The target is U6 snRNA-associated Sm-like protein LSm8 from Blastocystis hominis.

Target sequence: MAEELGKMMNKKVVILTNDGRTFTGMLRGVDQVTNLILEDVEERIFSQTEPMRVEKYDVYLFRGDDTSLIGLYSEEKDGQVNWSEVRADPVGPITHYSCLFKQSILHY

Starting nanobody, numbered sequentially along the chain: QVQLVESGGGSVQAGGSLRLSCAASGVTSLIVQMGWFRQAPGKQREFVAAILVGSGTTYYADSVKGRFTITRDNAKNTMYLQMDSLKPEDTAVYYCNAIARPSPDKASIYWGQGTQVTVSS

This is the structural model for those sequences.
């Protein structure tokens, strides 16, 4: 766990929370209980009726016990999706975020 | 609420060593992580090393692993970066940072002003 997180330090990552919310941002810190501190954070908010929208935060703390997945962000894969056409539940399970990851995904 | 002051920068020949210091002041009891980043002219700021305050766990960028060592003196609230086997590509302004948790739901990131390191061929 700690070694894998160290490889992601100061890189853009994707986080899926246990309640199904999807975030990207720069991994700046990890505390000793694996809470994650990100900078330049964007939450991707999906809707059954409207295009995906982005909510922005300067600094965001993710509790380890609220985090399901972390992995390196892929600009290439992200750019292959037409997000304006995606319709999905705002929170829940969980396939649209897989298009944001490189190959390595860390399950919490 | 947290102030960071770097020192120890300077010029050295390739293969040489420098030791950077970062002194923290203010509400330092809330700091959970300290680290070093660097920025060369015309490049993005890049991660160098970090240390967790409680456990002492360290992280290093691949480009410095084995050559740089991060340590922290808890009594002095001072973090150090020992830089050995320096290369011209290590030339940059080095910044320390600190991550504090003022509450269970919040984090803040503080940056120092930077110290210049120049490594000549």
């Amino acid at each position: 766990m700690a070694e894998e997180l160290g490889k992601m330090m100061n890189k853009k990552v994707v986080i899926l929370t246990n309640d199904g919310r999807t975030f990207t941002g720069m991994l700046r810190g990890v505390d000793q209980v694996t809470n994650l501190i990100l900078e330049d954070v964007e939450e991707r908010i999906f809707s059954q009726t409207e295009p995906m929208r982005v909510e922005k935060y300067d600094v965001y703390l993710f509790r380890g016990d609220d985090t399901s997945l972390i992995g390196l962000y892929s600009e290439e894969k992200d750019g292959q999706v037409n997000w304006s056409e995606v319709r999905a539940d705002p929170v829940g399970p969980i396939t649209h975020y897989s298009c944001l990851f490189k190959q390595s995904i860390l399950h919490y | 609420q947290v102030q960071l002051v770097e020192s120890g920068g300077g010029s050295v020949q390739a293969g040489g060593s420098l030791r950077l210091s970062c002194a923290a002041s203010g509400v330092t009891s809330l700091i959970v992580q300290m680290g070093w980043f660097r920025q060369a002219p015309g490049k993005q700021r890049e991660f160098v090393a970090a240390i967790l305050v409680g456990s002492g766990t360290t992280y290093y960028a691949d480009s410095v692993k084995g050559r740089f060592t991060i340590t922290r003196d808890n009594a002095k609230n001072t973090m150090y970066l020992q830089m050995d086997s320096l290369k011209p590509e290590d030339t940059a302004v080095y910044y320390c940072n600190a991550i504090a948790r003022p509450s269970p739901d919040k984090a803040s990131i503080y940056w120092g002003q930077g110290t210049q390191v120049t490594v000549s061929s």

Nothing here rests on binding measurements; every structure and outcome is a prediction.

The first variant is L52->Y + G54->S, both in CDR2. The binder's L52 packs against target D31, while G54 only grazes target Q32. Predicted binding deteriorates sharply from the start, and the complex cannot be modelled reliably. Tyrosine may be too bulky beside D31, though serine could also strain a backbone that suited glycine. Neither is kept.

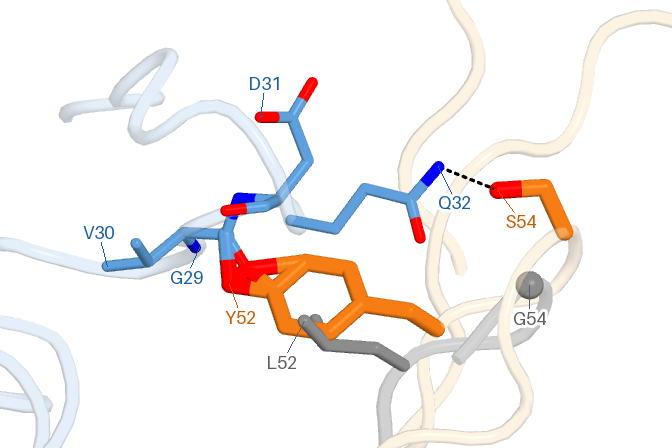
L52->Y + G54->S near target V30, D31 and Q32, with old side chains gray, new ones orange and target residues blue. Here and below, any dashes link polar atoms that lie close in one sampled model; the discussion ignores those that don't recur across predictions.

Next is S55->N + R101->N. S55, in CDR2, rests on target Q32, and R101, in CDR3, forms a salt bridge with target D31 and packs against L61. This variant is predicted to underperform the start badly, with no dependable binding geometry. Asparagine has neither arginine's charge nor its reach, a plausible cost, although position 55 may share the blame.

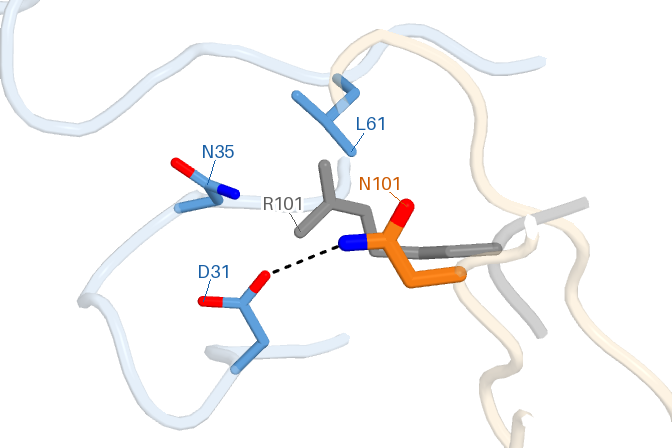
R101->N with target D31, N35 and L61.

In Y59->H + P104->I, the CDR2 tyrosine covers target G6 and M9, and the CDR3 proline brushes target L61. The expected effect on affinity is detrimental, so the start stays. The new contacts are uncertain, but histidine offers methionine a smaller, more polar ring, and replacing proline could also alter the loop.

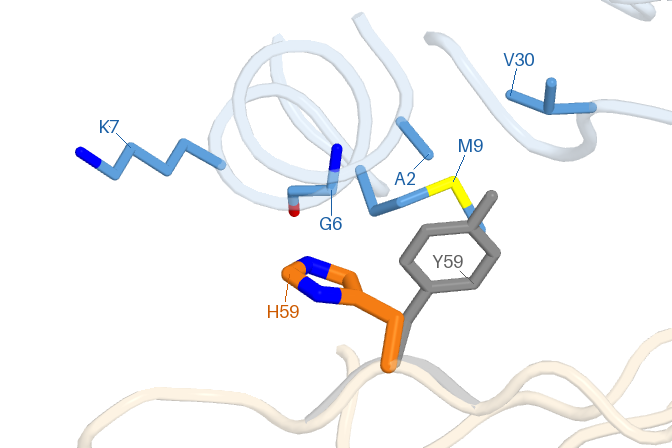
Y59->H overlaid on the earlier pose, near target G6, M9 and V30.

G54->W + P104->S changes two residues that only skim the target, at Q32 and L61 respectively. My read of the prediction is a gain in affinity, and this becomes the best design so far. W54 lies across target V30, D31 and Q32, whereas S104 makes only glancing contact with L61 and R63. The broad indole is the likelier contributor, since it covers surface that glycine cannot reach, but this pair does not separate the two.

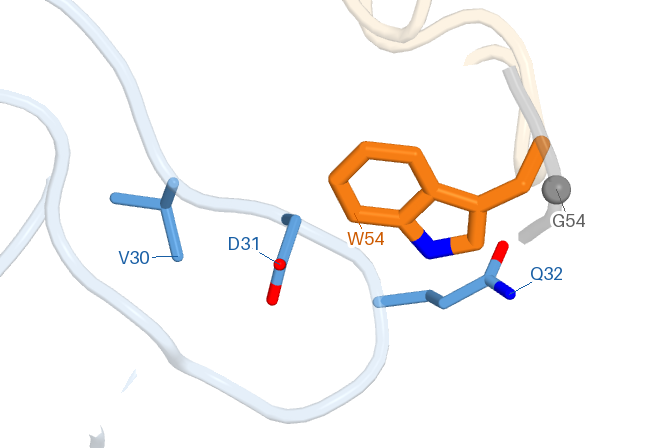
G54->W with target V30, D31 and Q32.

On that background, R101->I replaces the arginine that pairs with target D31 and leans on L61. Modelled binding deteriorates, and arginine stays. I101 packs against target D31, I37 and L61, while the binder's W54 trades its D31 contact for a hydrogen bond to Q32. Here the extra hydrophobic packing apparently fails to repay the lost salt bridge.

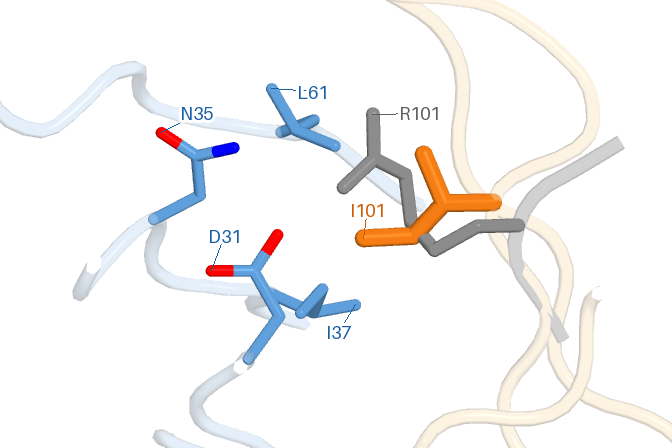
R101->I among target D31, N35, I37 and L61.

D105->E + I109->L alters CDR3, where D105 is at the fringe of target L61 and I109 sits against target R28, I37, E39 and V59. In the prediction, the variant falls far short of the best design so far and finds no convincing placement. I suspect position 109, since moving the branch point reshapes a well-packed side chain, but the glutamate is not ruled out.

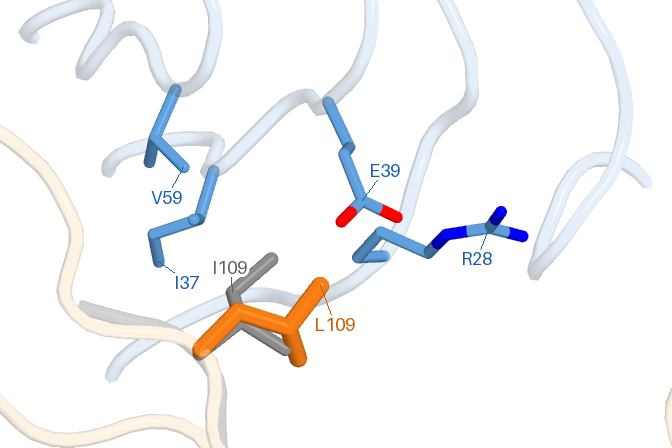
I109->L overlaid on the earlier pose, with target R28, I37, E39 and V59.

K106->N changes a CDR3 lysine that hardly reaches target L61. The predicted effect on affinity is strongly detrimental, and the complex becomes too uncertain to interpret. So slight a contact does not explain this; the lysine may matter through its charge or the loop's shape. It is retained.

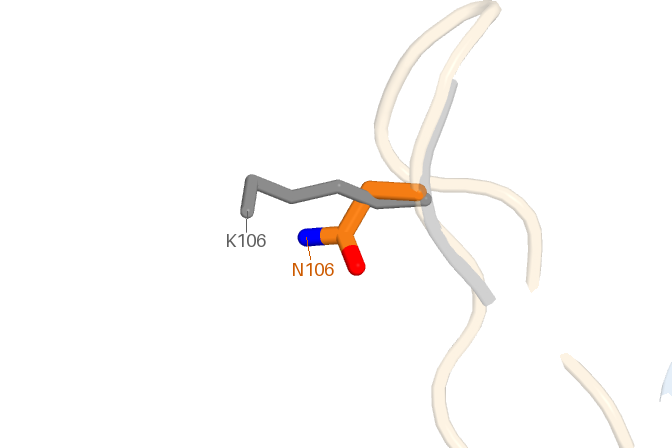
K106->N, with no target residue close enough to show.

Q33->L + R101->S involves two polar contacts: Q33, in CDR1, hydrogen bonds to the backbone of target R28 and V30, and R101 pairs with target D31. I read this as a large predicted loss, with no trustworthy model of the complex. Leucine's side chain cannot hydrogen bond and serine cannot form a salt bridge, so either could be responsible. Both are dropped.

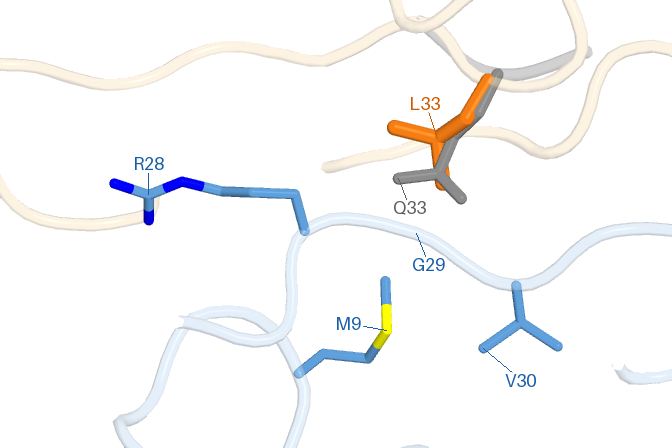
Q33->L overlaid on the earlier pose, beside target R28, G29 and V30.

With W54->N + Y59->L, two CDR2 aromatics change, one lying on target V30, D31 and Q32 and the other on G6 and M9. Computed binding drops steeply against the best design so far, and the nanobody's position is unresolved. Smaller side chains probably leave both patches poorly covered, and the aromatics stay.

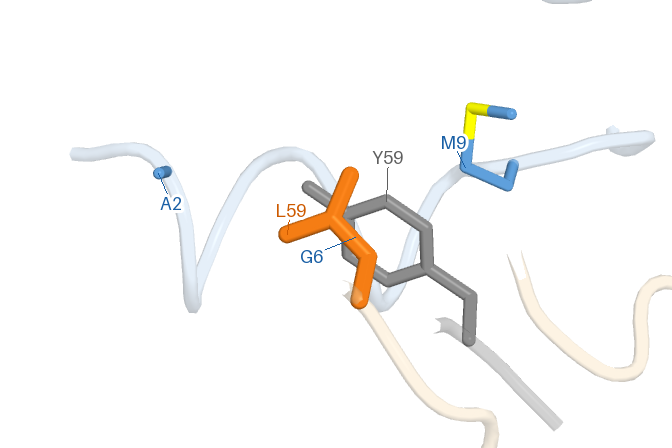
Y59->L near target A2, G6 and M9.

W54->T changes only the tryptophan spanning target V30, D31 and Q32. This variant is predicted to underperform the best design so far. T54 keeps no consistent contact with the target, which isolates a contribution from the tryptophan and suggests that this position needs its reach and flat surface. W54 carries on.

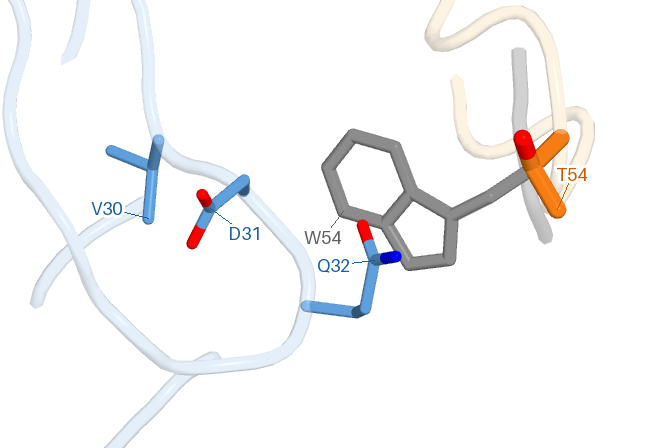
W54->T with target V30, D31 and Q32.

In Y59->R + S104->N, the tyrosine sits on target G6 and M9, and the serine lightly touches L61 and R63. The modelled effect on affinity is very detrimental, and no clear binding mode emerges, so neither is adopted. A flexible, charged arginine may be a poor cover for methionine. Histidine, leucine and arginine have now all fared poorly at binder position 59, though always alongside another substitution.

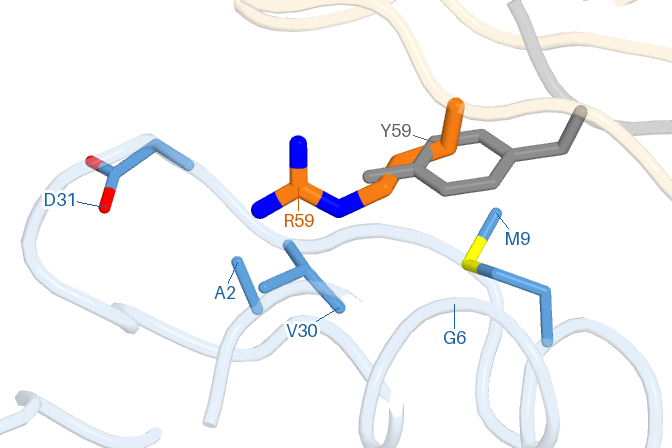
Y59->R near target G6, M9, V30 and D31.

S103->T adds a methyl group to a CDR3 residue with no persistent target contact. My read of the model is a loss in affinity, and serine stays. T103 makes no lasting contact either, so the interface offers no explanation; beta branching might disturb the loop.

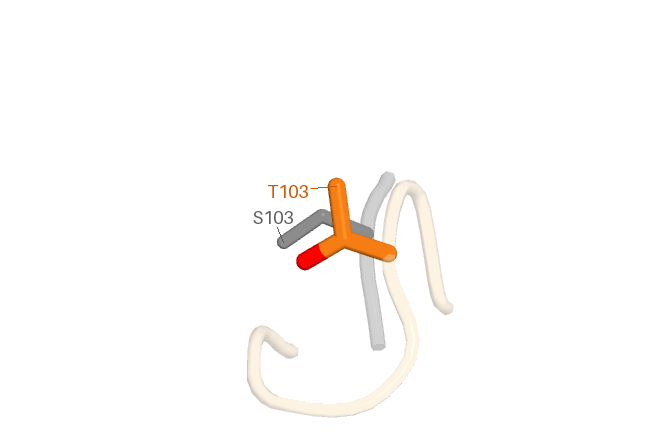
S103->T, with no target residue within drawing range.

V32->N + R101->I combines a CDR1 valine that does not regularly touch the target with the arginine that pairs with target D31. Predicted binding improves, making this the best design so far. The binder's N32 hydrogen bonds to the backbone of target V30 and packs on D31, while I101 contacts target D31 and I37. Elsewhere, binder Q33 loses its bond to target V30, binder F37 leaves target N10, and I109 leaves target R28. Because R101->I alone was unfavorable on the same background, the gain points to N32, probably through its backbone hydrogen bond. Whether N32 would do as well alongside arginine is untested.

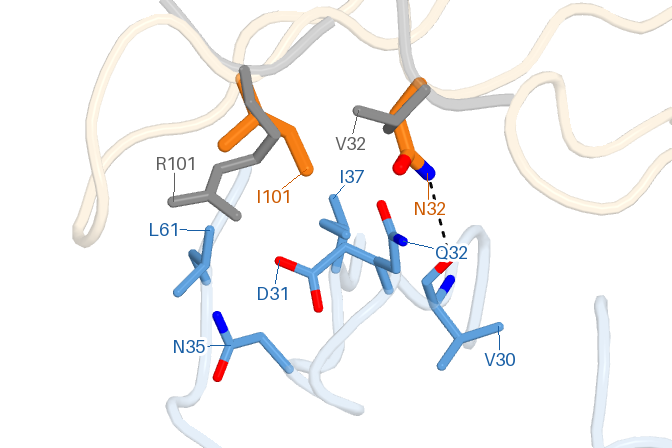
V32->N + R101->I with target V30, D31, I37 and L61.

N32->S + I101->V shortens both the asparagine bonded to the target's V30 backbone and the isoleucine against target D31 and I37. The variant is expected to bind far less well than the best design so far. S32 still touches D31 but loses the hydrogen bond, and V101 only grazes target D31, I37 and L61. The three contacts just lost by binder Q33, F37 and I109 return, though I109 slips off target V59. Both shorter side chains seem to lack reach, and N32 and I101 remain.

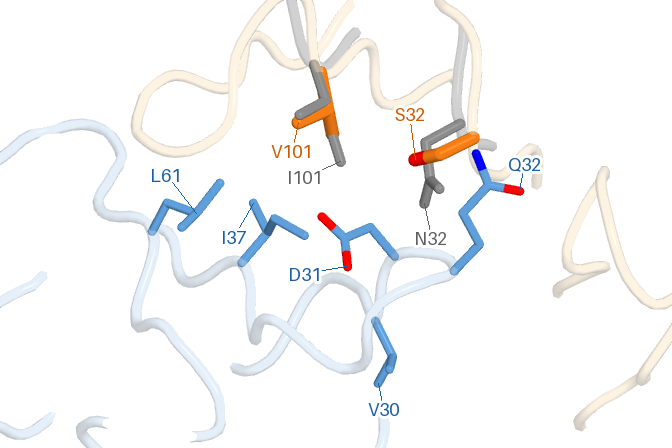
N32->S + I101->V with target V30, D31, I37 and L61.

S103->T + I109->L pairs a serine that stays clear of the target with an isoleucine now packed on target E39 and V59. The computed effect on affinity is severely detrimental, with no reliable arrangement of the two chains. Threonine was already unfavorable alone, so leucine cannot take all the blame, although both variants containing L109 lose heavily. The pair is discarded.

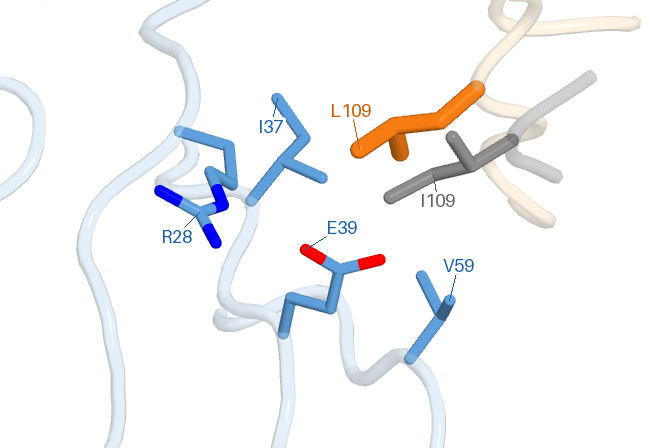
I109->L near target R28, I37, E39 and V59.

S108->K places a positive charge at a CDR3 position with no sustained target contact. I read the prediction as a gain in affinity, and the variant becomes the best design so far. K108 has no stable contact either, so direct packing does not account for it. Longer-range attraction to acidic target residues, or an effect on the loop, is possible.

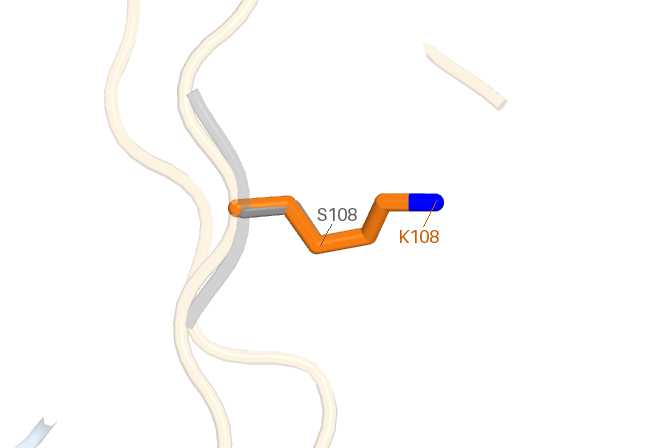
S108->K, with no target residue near enough to appear.

In L30->S + D105->E, the binder's CDR1 leucine lies off the interface and the aspartate just brushes target L61. Predicted binding holds steady, and the best design so far is unchanged. S30 remains out of contact, and E105 keeps both the charge and the marginal touch. This tolerance adds to the suspicion that I109->L caused the earlier loss with E105, though the background differs.

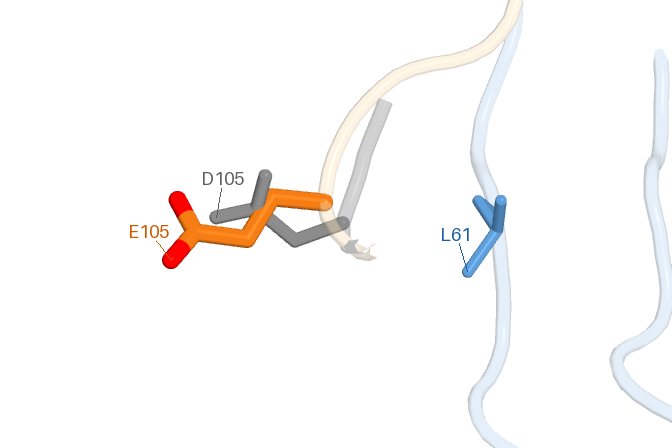
D105->E beside target L61.

I101->D + A107->G changes the isoleucine against target D31 and the CDR3 alanine on target I37 and L61. The variant is predicted to underperform the best design so far by a wide margin, and its placement is doubtful. Aspartate would bring a negative charge up to D31, while glycine removes a methyl group from a hydrophobic patch and loosens the loop. Either could hurt, and neither is kept.

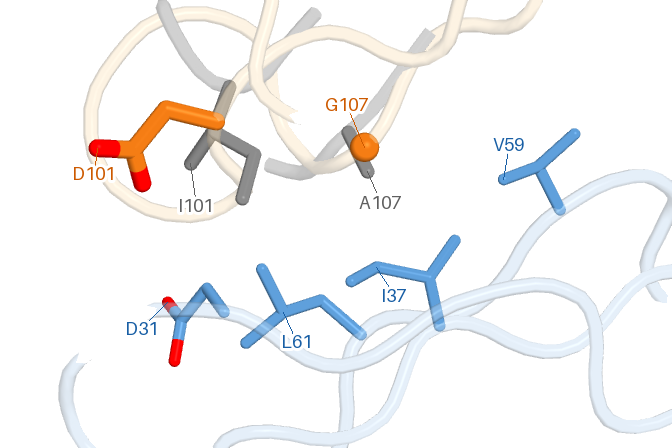
I101->D + A107->G overlaid on the earlier pose, with target D31, I37, V59 and L61.

The best design overall carries V32->N + G54->W + R101->I + P104->S + S108->K. It is predicted to bind far better than the start, with moderate confidence in the modelled interface.

Final sequence: QVQLVESGGGSVQAGGSLRLSCAASGVTSLINQMGWFRQAPGKQREFVAAILVWSGTTYYADSVKGRFTITRDNAKNTMYLQMDSLKPEDTAVYYCNAIAIPSSDKAKIYWGQGTQVTVSS

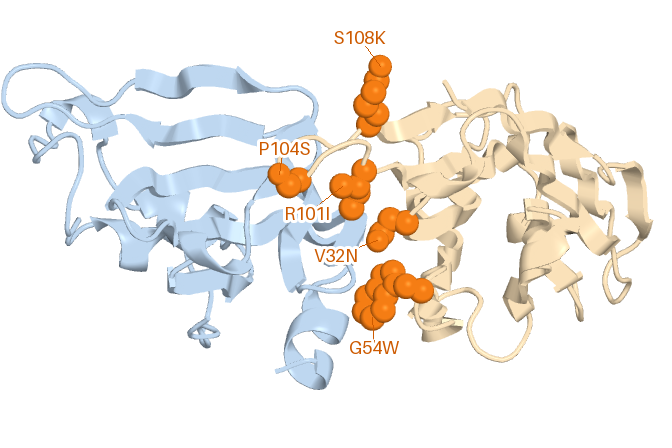
The whole final complex, with the target pale blue, the binder pale orange and side chains that differ from the start as orange spheres.

What the predictions favor against LSm8 is hydrogen bonding to exposed backbone, with close packing around it. At target R28 and V30, that means amide side chains at binder positions 32 and 33. Position 54 favors a large aromatic: in the final model, tryptophan covers target D31 and Q32 and also hydrogen bonds to the V30 backbone, with L52 packing on V30 beside it. Binder Y59 on target M9 and framework F47 on target N10 cover the neighboring patch.

CDR3 supplies aliphatic packing, with I99 on target R28 and I37, A107 on I37 and L61, and I109 on E39 and V59. Position 101, facing target D31, does better with arginine than isoleucine when the binder has V32, but accepts isoleucine alongside N32. In the framework, F37 packs on target R28, and R45 forms a salt bridge with target E39 while sitting close to the like charge of R28; neither was varied.

The predictions argue against shrinking W54 and, less firmly because the substitutions came in pairs, against short or acidic residues at 101, leucine at 109, or replacing N32, Q33 or Y59. They also favor S103, K106 and K108 in the binder's CDR3, so a residue with little or no target contact should not be assumed free to change.